Engineer: The target is large ribosomal subunit protein bL21 from Burkholderia mallei, with this sequence: MYAVIKTGGKQYKVAVGEKLKVEQIPADIDAEITLDQVLAVGEGESIQFGTPLVSGASVKATVVSHGRHAKVTIFKMRRRKHYQKHGGHRQNYTELRIDAINA

The starting binder is an antibody Fv: VH: QVQLVQSGAEVKKPGASVKVSCKASGYDFARSVMHWVRQAPGQGLEWMGWIIPGFAIKNYAQKVQGRVTMTADTSTSTAYMDLRSLRSDDTAVYYCARKDEDGNLDVWGQGTTVTVSS VL: DIVMTQTPLSLSVTPGQPASISCKSSQSVVDKDGKNGLYWYLQKPGQPPQLLIYEGSNRFSGVPDRFSGSGSGTDFTLKISRVEAEDVGIYYCMQDLHGTLTFGQGTKVEIK

Computed backbone of the complex, before any changes:
Amino acid sequence: MYAVIKTGGKQYKVAVGEKLKVEQIPADIDAEITLDQVLAVGEGESIQFGTPLVSGASVKATVVSHGRHAKVTIFKMRRRKHYQKHGGHRQNYTELRIDAINA
Amino acid sequence: QVQLVQSGAEVKKPGASVKVSCKASGYDFARSVMHWVRQAPGQGLEWMGWIIPGFAIKNYAQKVQGRVTMTADTSTSTAYMDLRSLRSDDTAVYYCARKDEDGNLDVWGQGTTVTVSS
Amino acid sequence: DIVMTQTPLSLSVTPGQPASISCKSSQSVVDKDGKNGLYWYLQKPGQPPQLLIYEGSNRFSGVPDRFSGSGSGTDFTLKISRVEAEDVGIYYCMQDLHGTLTFGQGTKVEIK
């Protein structure tokens, strides 16, 4: 059984036991959370689509960690004798563990 | 300056529902935690839950789990708390309160009185 | 749930005298960074609660220096060095270790 959820303007396909990285949220580690913007729920070959949300569906999760993604390296191109240094953007994330899908 | 302005007083009968609004201004509503806290007449403060408006991520107090829904409309910077199957012991002043960037609940709404009587 | 227990529940103070309020939690409110998830609020008559002390001991902006918080772990104290008429109201301790808030019962402070 899986759900397609929307949070922070992005969509995610999730199943119980999976870990999910989302844009950082101001929730403490070990906080229990509910995500109720459920766009679809699938089980086997059956799919229930919402209009736009699946009524009464929700996903329970726990905040596992906060972190930063690996630095994305941006090199300045030619006209220099050496690669200029890393000008990177780091994205902060929150890692969630999916505990339950209620449909 | 940060402000939270709540909807007006409500009188309800047992079994009805109430939806309290909290209009926010002066801060990043979408990314800040909004808490709901109630206070029965002559009683202490009781936490009901929180929402992160832009993410629609929520955590409800166990006592009201199953009867409460917290929502938000980021286009109007308004949070809502919907409490269903009202009982007389739901009579209280309902507050919204926001967390600042340091995690402090520093700004509270003025409160909304909900009276549940037969 | 973390239970917060305040003592006393009521306090009658002569103006200019000190006041002290105890708050005990059923378990430690220290987070992973060593910060106390403990807060003190004053609710004046007819008003919402206002923040006085954050993280156990830090005065919030605009709070007079006659208010001080102390303690760590499970035992916390709010002190008012000289009670003034404007300090009348109900004082609450609150824990916010993981965002699931619980409050003490409140301590009503009156001027006698």

Where does it sit?

Analyst: On strands and loops spanning target Glu23 to Gln37, plus Thr7 and Gly8, where hydrophobic and acidic side chains mix. Every structure and outcome here is a model's prediction, plausible but not checked by experiment. Numbering is sequential along each chain. Binder residues carry VH or VL, and the rest are the target's.

Engineer: What happens with VH I52V, VH F55K and VL L97K together?

Analyst: The variant is far less likely to bind, by the model. In CDR-H2, VH Ile52 originally rests against Ile25 and Pro26, while VH Phe55 covers Gly8, Glu23 and Ile25. VL Leu97, in CDR-L3, only grazes Asp28. No reliable pose emerges afterward. Lost hydrophobic packing is a plausible cause, but the edits cannot be separated.

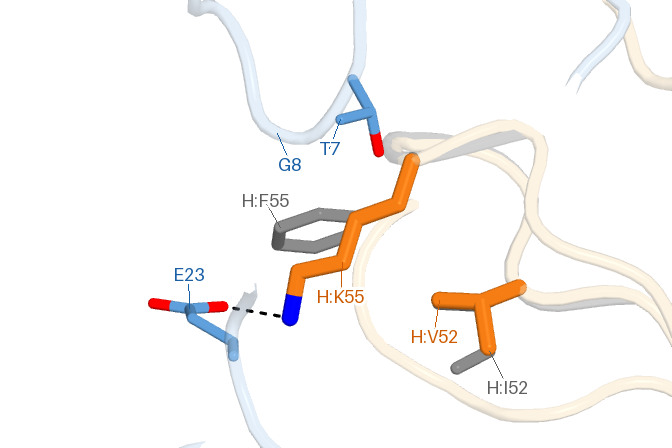
VH F55K and VH I52V near target Thr7, Gly8 and Glu23, with the old binder overlaid on the new pose, old side chains gray, new ones orange and target residues blue. The close-ups each come from a single predicted structure, whose polar contacts are dashed; the discussion ignores those that don't recur across predictions.

Engineer: And VH V33T, VH G54L and VL H98N?

Analyst: Probably less likely to bind, and the pose changes. VH residue 33, in CDR-H1, trades packing against Pro26 for a hydrogen bond to Glu45. VH residue 54 goes from brushing Gly8 to lying against Phe49, and VL residue 98 loses its hydrogen bond to the Ile29 backbone. The new contacts apparently fail to compensate.

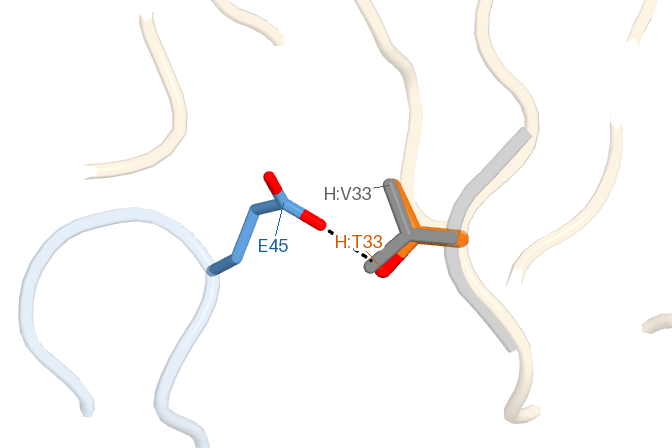
VH V33T near target Glu45, with the old binder overlaid on the new pose.

Engineer: What about VH I52R alone?

Analyst: Binding becomes far less likely, and the model cannot place the antibody with confidence. Isoleucine fits against nonpolar Ile25 and Pro26, where a long, charged arginine is presumably hard to accommodate.

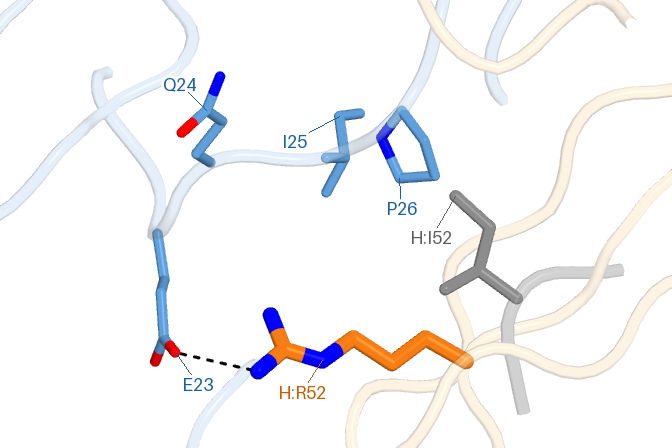
VH I52R beside target Glu23 through Pro26.

Engineer: VH R31V with VL G99R?

Analyst: This pair is much less likely to bind, by the model. Valine cannot keep the salt bridge from VH Arg31, in CDR-H1, to Glu23, and arginine adds bulk where VL Gly99 skims Asp28. Without a dependable pose, the contacts cannot say which matters.

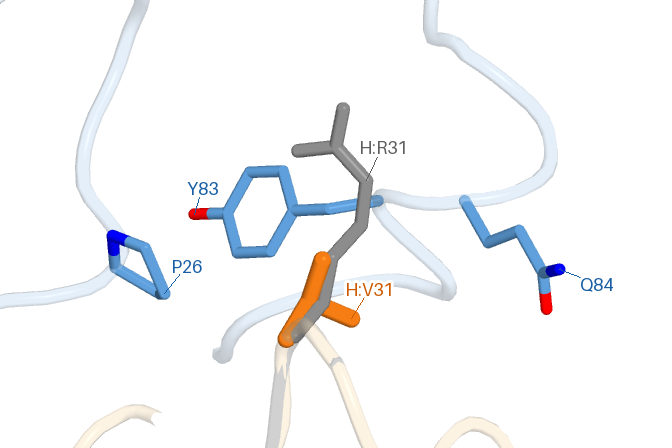
VH R31V near target Pro26, Tyr83 and Gln84, with the old binder overlaid on the new pose.

Engineer: How does VH R31H fare?

Analyst: It is about as likely to bind as the start, which remains the best design so far. The salt bridge gives way to faint contact with Glu23 and Pro26, suggesting that this bridge is dispensable.

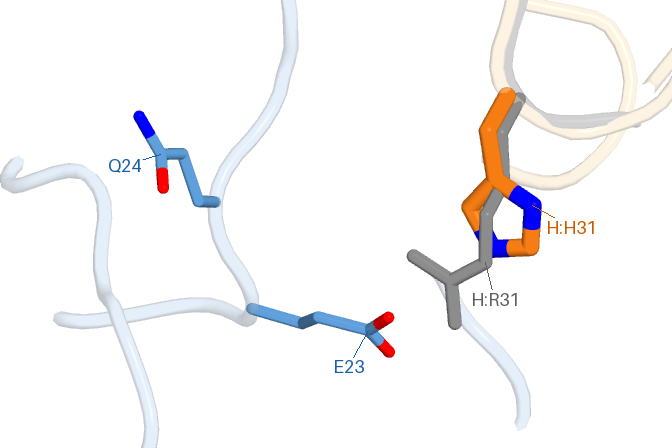
VH R31H beside target Glu23 and Gln24.

Engineer: And VH K58H?

Analyst: The model finds it less likely to bind. This CDR-H2 position keeps its backbone hydrogen bond with Thr34, but its salt bridge to Asp36 becomes a hydrogen bond. Positive charge seems valuable here, and a new bond from VH Arg31 to the Queen-side backbone of Gln24 does not make up the difference.

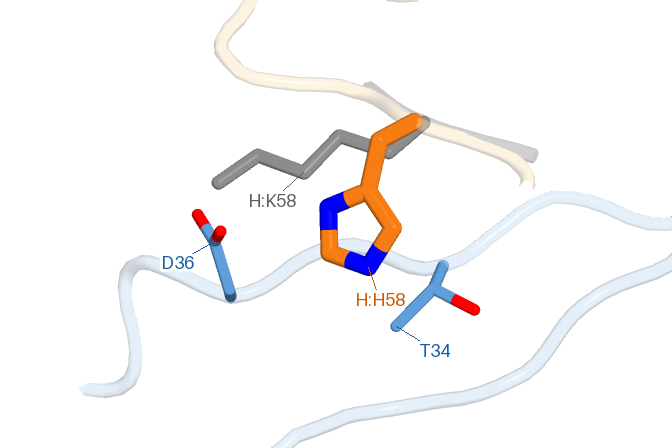
VH K58H beside target Thr34 and Asp36.

Engineer: What does VL L97G do?

Analyst: It lowers the predicted likelihood of binding. Leucine's light touch on Asp28 disappears, while VH Trp50 gains contact with Ala27 and VH Glu101 with His86. Those changes do not explain the decline; perhaps glycine loosens CDR-L3.

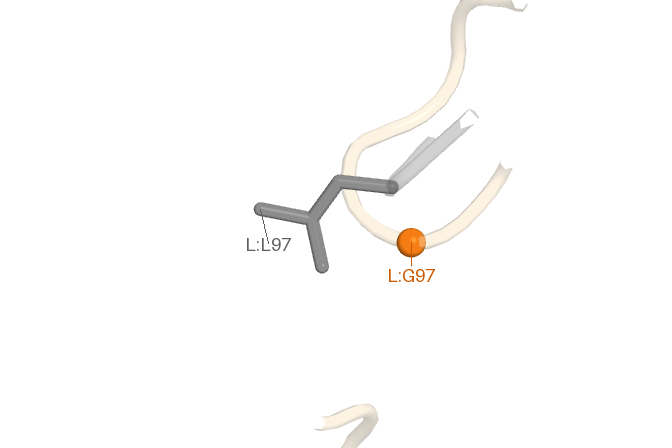
VL L97G, with no target residue near enough to draw.

Engineer: Suppose VH F55Y, VH N59K and VL H98Y come together?

Analyst: By the model, binding is far less likely, with no trustworthy pose. The edits put at risk the packing of VH Phe55 and the hydrogen bonds from VH Asn59 and VL His98 to the backbones of Glu32 and Ile29. No single edit can be blamed.

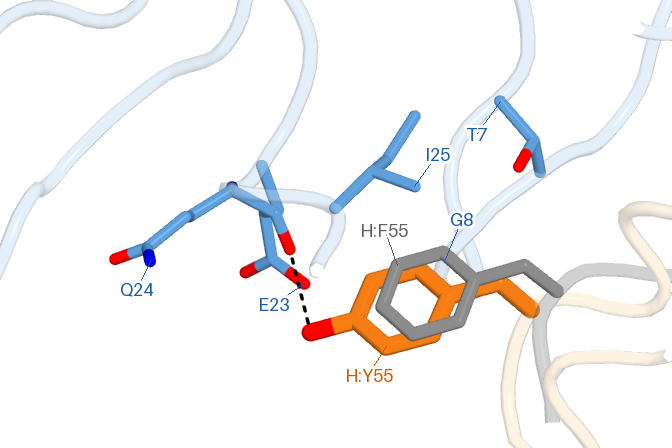
VH F55Y among target Thr7, Gly8, Glu23 and Ile25.

Engineer: What about VH V33I with VL D31K?

Analyst: That variant is more likely to bind, by the model, and becomes the best design so far. VH Ile33 keeps valine's contact with Pro26. In CDR-L1, VL Asp31 has no stable partner, whereas lysine forms a salt bridge with Asp28, and neighboring VL Lys32 gains one with Asp30. Better charge matching is a reasonable explanation, though neither edit is isolated.

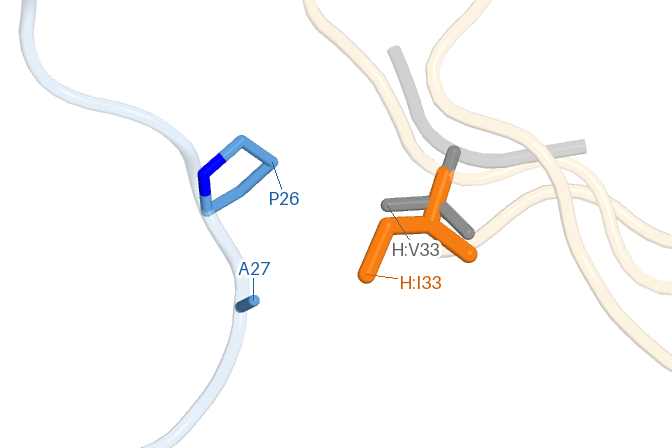
VH V33I beside target Pro26 and Ala27.

Engineer: On that design, what does VL G99N do?

Analyst: The modelled likelihood of binding rises, so the edit is kept. Glycine makes no lasting contact here, while asparagine lies against Asp28 and hydrogen-bonds to both its side chain and its backbone. A short amide appears well suited to holding this loop.

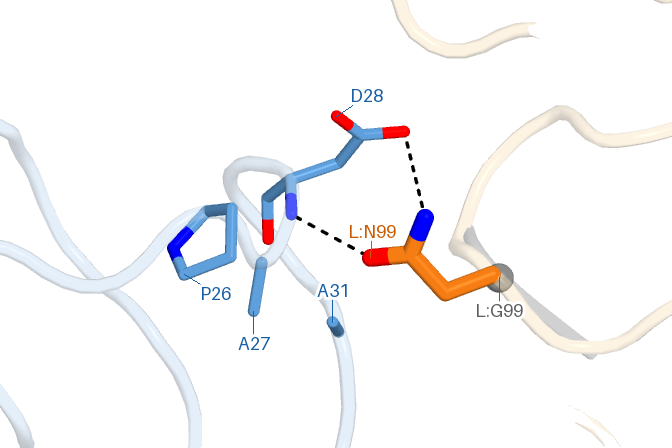
VL G99N near target Pro26, Ala27, Asp28 and Ala31.

Engineer: And adding VH D100N, VH D102N and VL H98K?

Analyst: Slightly more likely to bind, by the model, and all three carry forward. VL His98 by now rests against Asp30, and lysine extends that contact to Ala31. The two CDR-H3 positions have no consistent target contact before or after. A less negative binder may simply suit this acidic site.

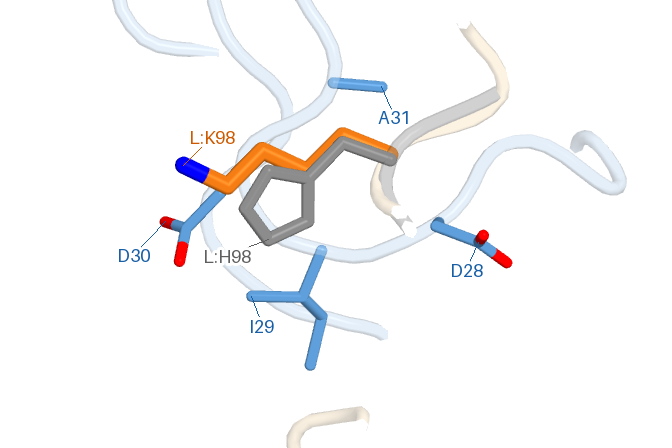
VL H98K beside target Asp28 through Ala31.

Engineer: How about VL D96Y?

Analyst: The predicted chance of binding is essentially unchanged, and the edit is dropped. VL Asp96 sits near the like charge of Asp28, and tyrosine removes that repulsion without engaging the target. Asp28 gains a salt bridge with VH Lys99 but loses the one with VL Lys31, so the effects may cancel.

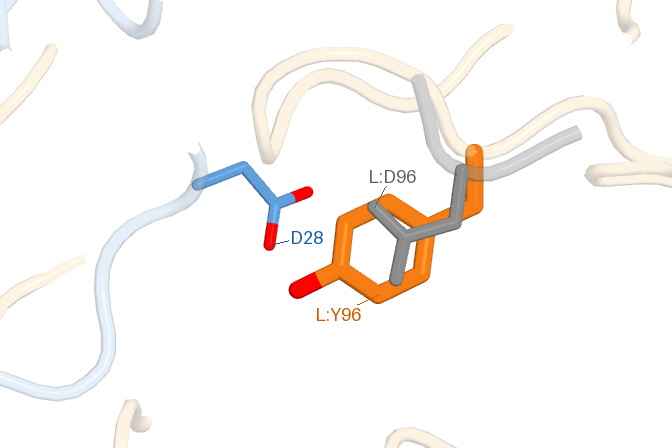
VL D96Y near target Asp28.

Engineer: VH R31N with VH I33W?

Analyst: The model makes this far less likely to bind than the best design so far, and settles on no clear pose. The original residues contact Glu23 and Pro26, respectively. Since histidine is tolerated at VH position 31, tryptophan crowding Pro26 is a suspect, though an unproven one.

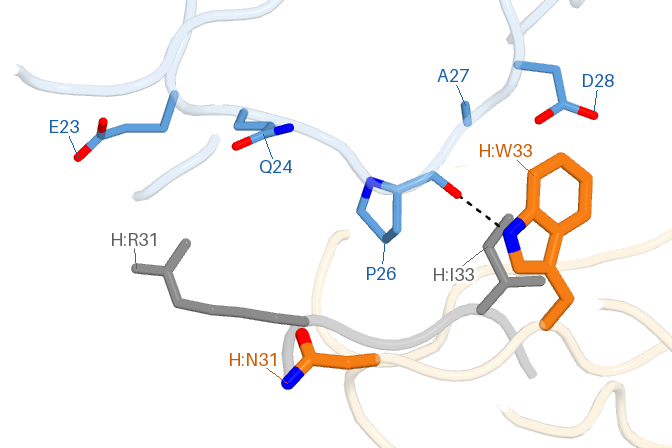
VH I33W and VH R31N near target Glu23, Pro26 and Asp28.

Engineer: What follows from VH G54Y, VH F55H and VL N99R?

Analyst: A large fall in the predicted likelihood of binding. VH Tyr54 adds a hydrogen bond to the Gly8 backbone, but VH His55 lacks phenylalanine's packing against Gly8 and Glu23. VL Arg99 replaces asparagine's hydrogen bonds to Asp28 with a salt bridge and bonds to the Pro26 backbone, while VL Lys31 and VL Lys32 lose their bridges. The losses seem to outweigh the gains.

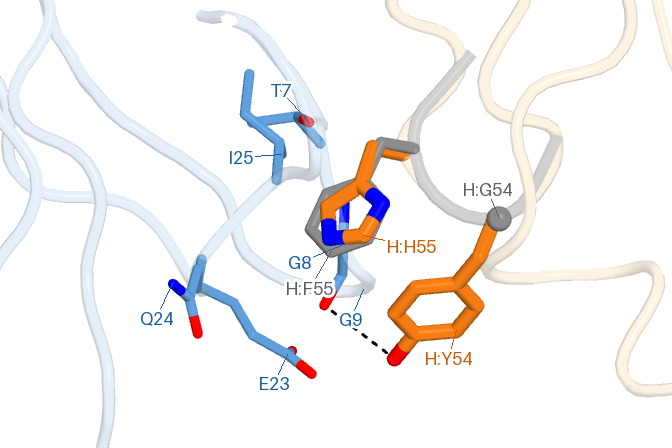
VH F55H and VH G54Y near target Thr7, Gly8, Glu23 and Ile25.

Engineer: And VH N59M with VL K32Y?

Analyst: Binding is about equally likely, by the model, so neither is kept. VH Met59 trades the hydrogen bond to the Glu32 backbone for packing against Ala31 and Glu32. VL Tyr32 gives up the Asp30 salt bridge but touches Asp28 as well as Ile29. Added packing may offset the lost polar contacts.

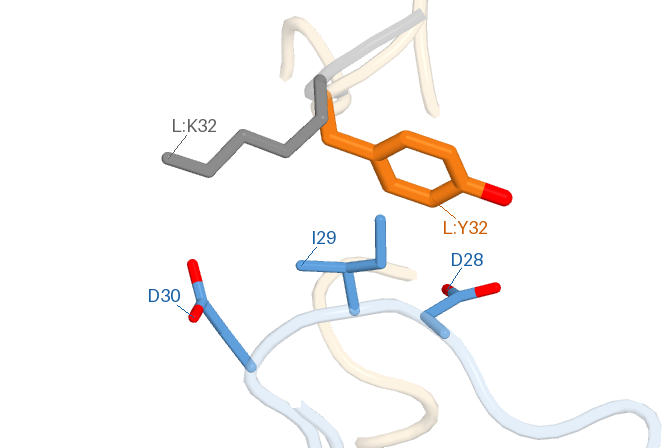
VL K32Y beside target Asp28, Ile29 and Asp30.

Engineer: Which design comes out best overall?

Analyst: The one carrying VH V33I, D100N and D102N with VL D31K, H98K and G99N. By the model, it is far more likely to bind than the start, and its interface is confidently predicted. Its sequence is: VH: QVQLVQSGAEVKKPGASVKVSCKASGYDFARSIMHWVRQAPGQGLEWMGWIIPGFAIKNYAQKVQGRVTMTADTSTSTAYMDLRSLRSDDTAVYYCARKNENGNLDVWGQGTTVTVSS VL: DIVMTQTPLSLSVTPGQPASISCKSSQSVVKKDGKNGLYWYLQKPGQPPQLLIYEGSNRFSGVPDRFSGSGSGTDFTLKISRVEAEDVGIYYCMQDLKNTLTFGQGTKVEIK

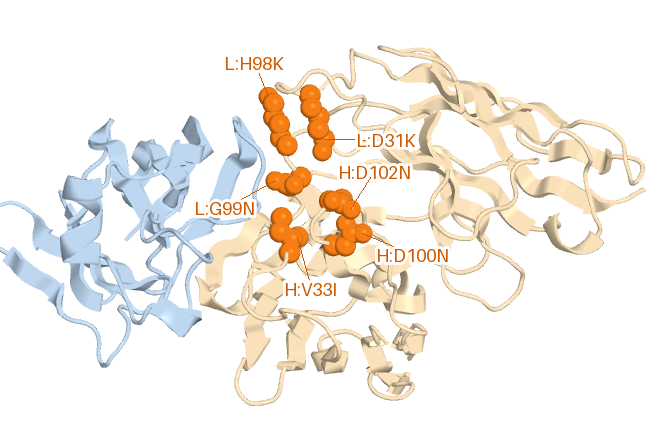
The final complex, with the target pale blue, the binder pale orange and side chains that differ from the start as orange spheres.

Engineer: So what does this target want from a binder?

Analyst: The predictions favor a hydrophobic center, with VH Ile33, Trp50, Ile52, Phe55 and Ile57 covering target Ile25, Pro26, Ile33 and Leu35. Around it, they favor lysines facing acids: VH Lys58 at Asp36, VL Lys31 at Asp28, and VL Lys32 and VL Lys98 near Asp30. A compact hydrogen-bonding asparagine suits VL position 99. VH positions 31 and 59 and VL positions 32 and 96 show some latitude.

They disfavor arginine at VH position 52, histidine at VH position 58 and glycine at VL position 97. Replacing VH Phe55, enlarging VH Gly54 or putting tryptophan at VH position 33 also looks risky, although that evidence comes only from combined edits.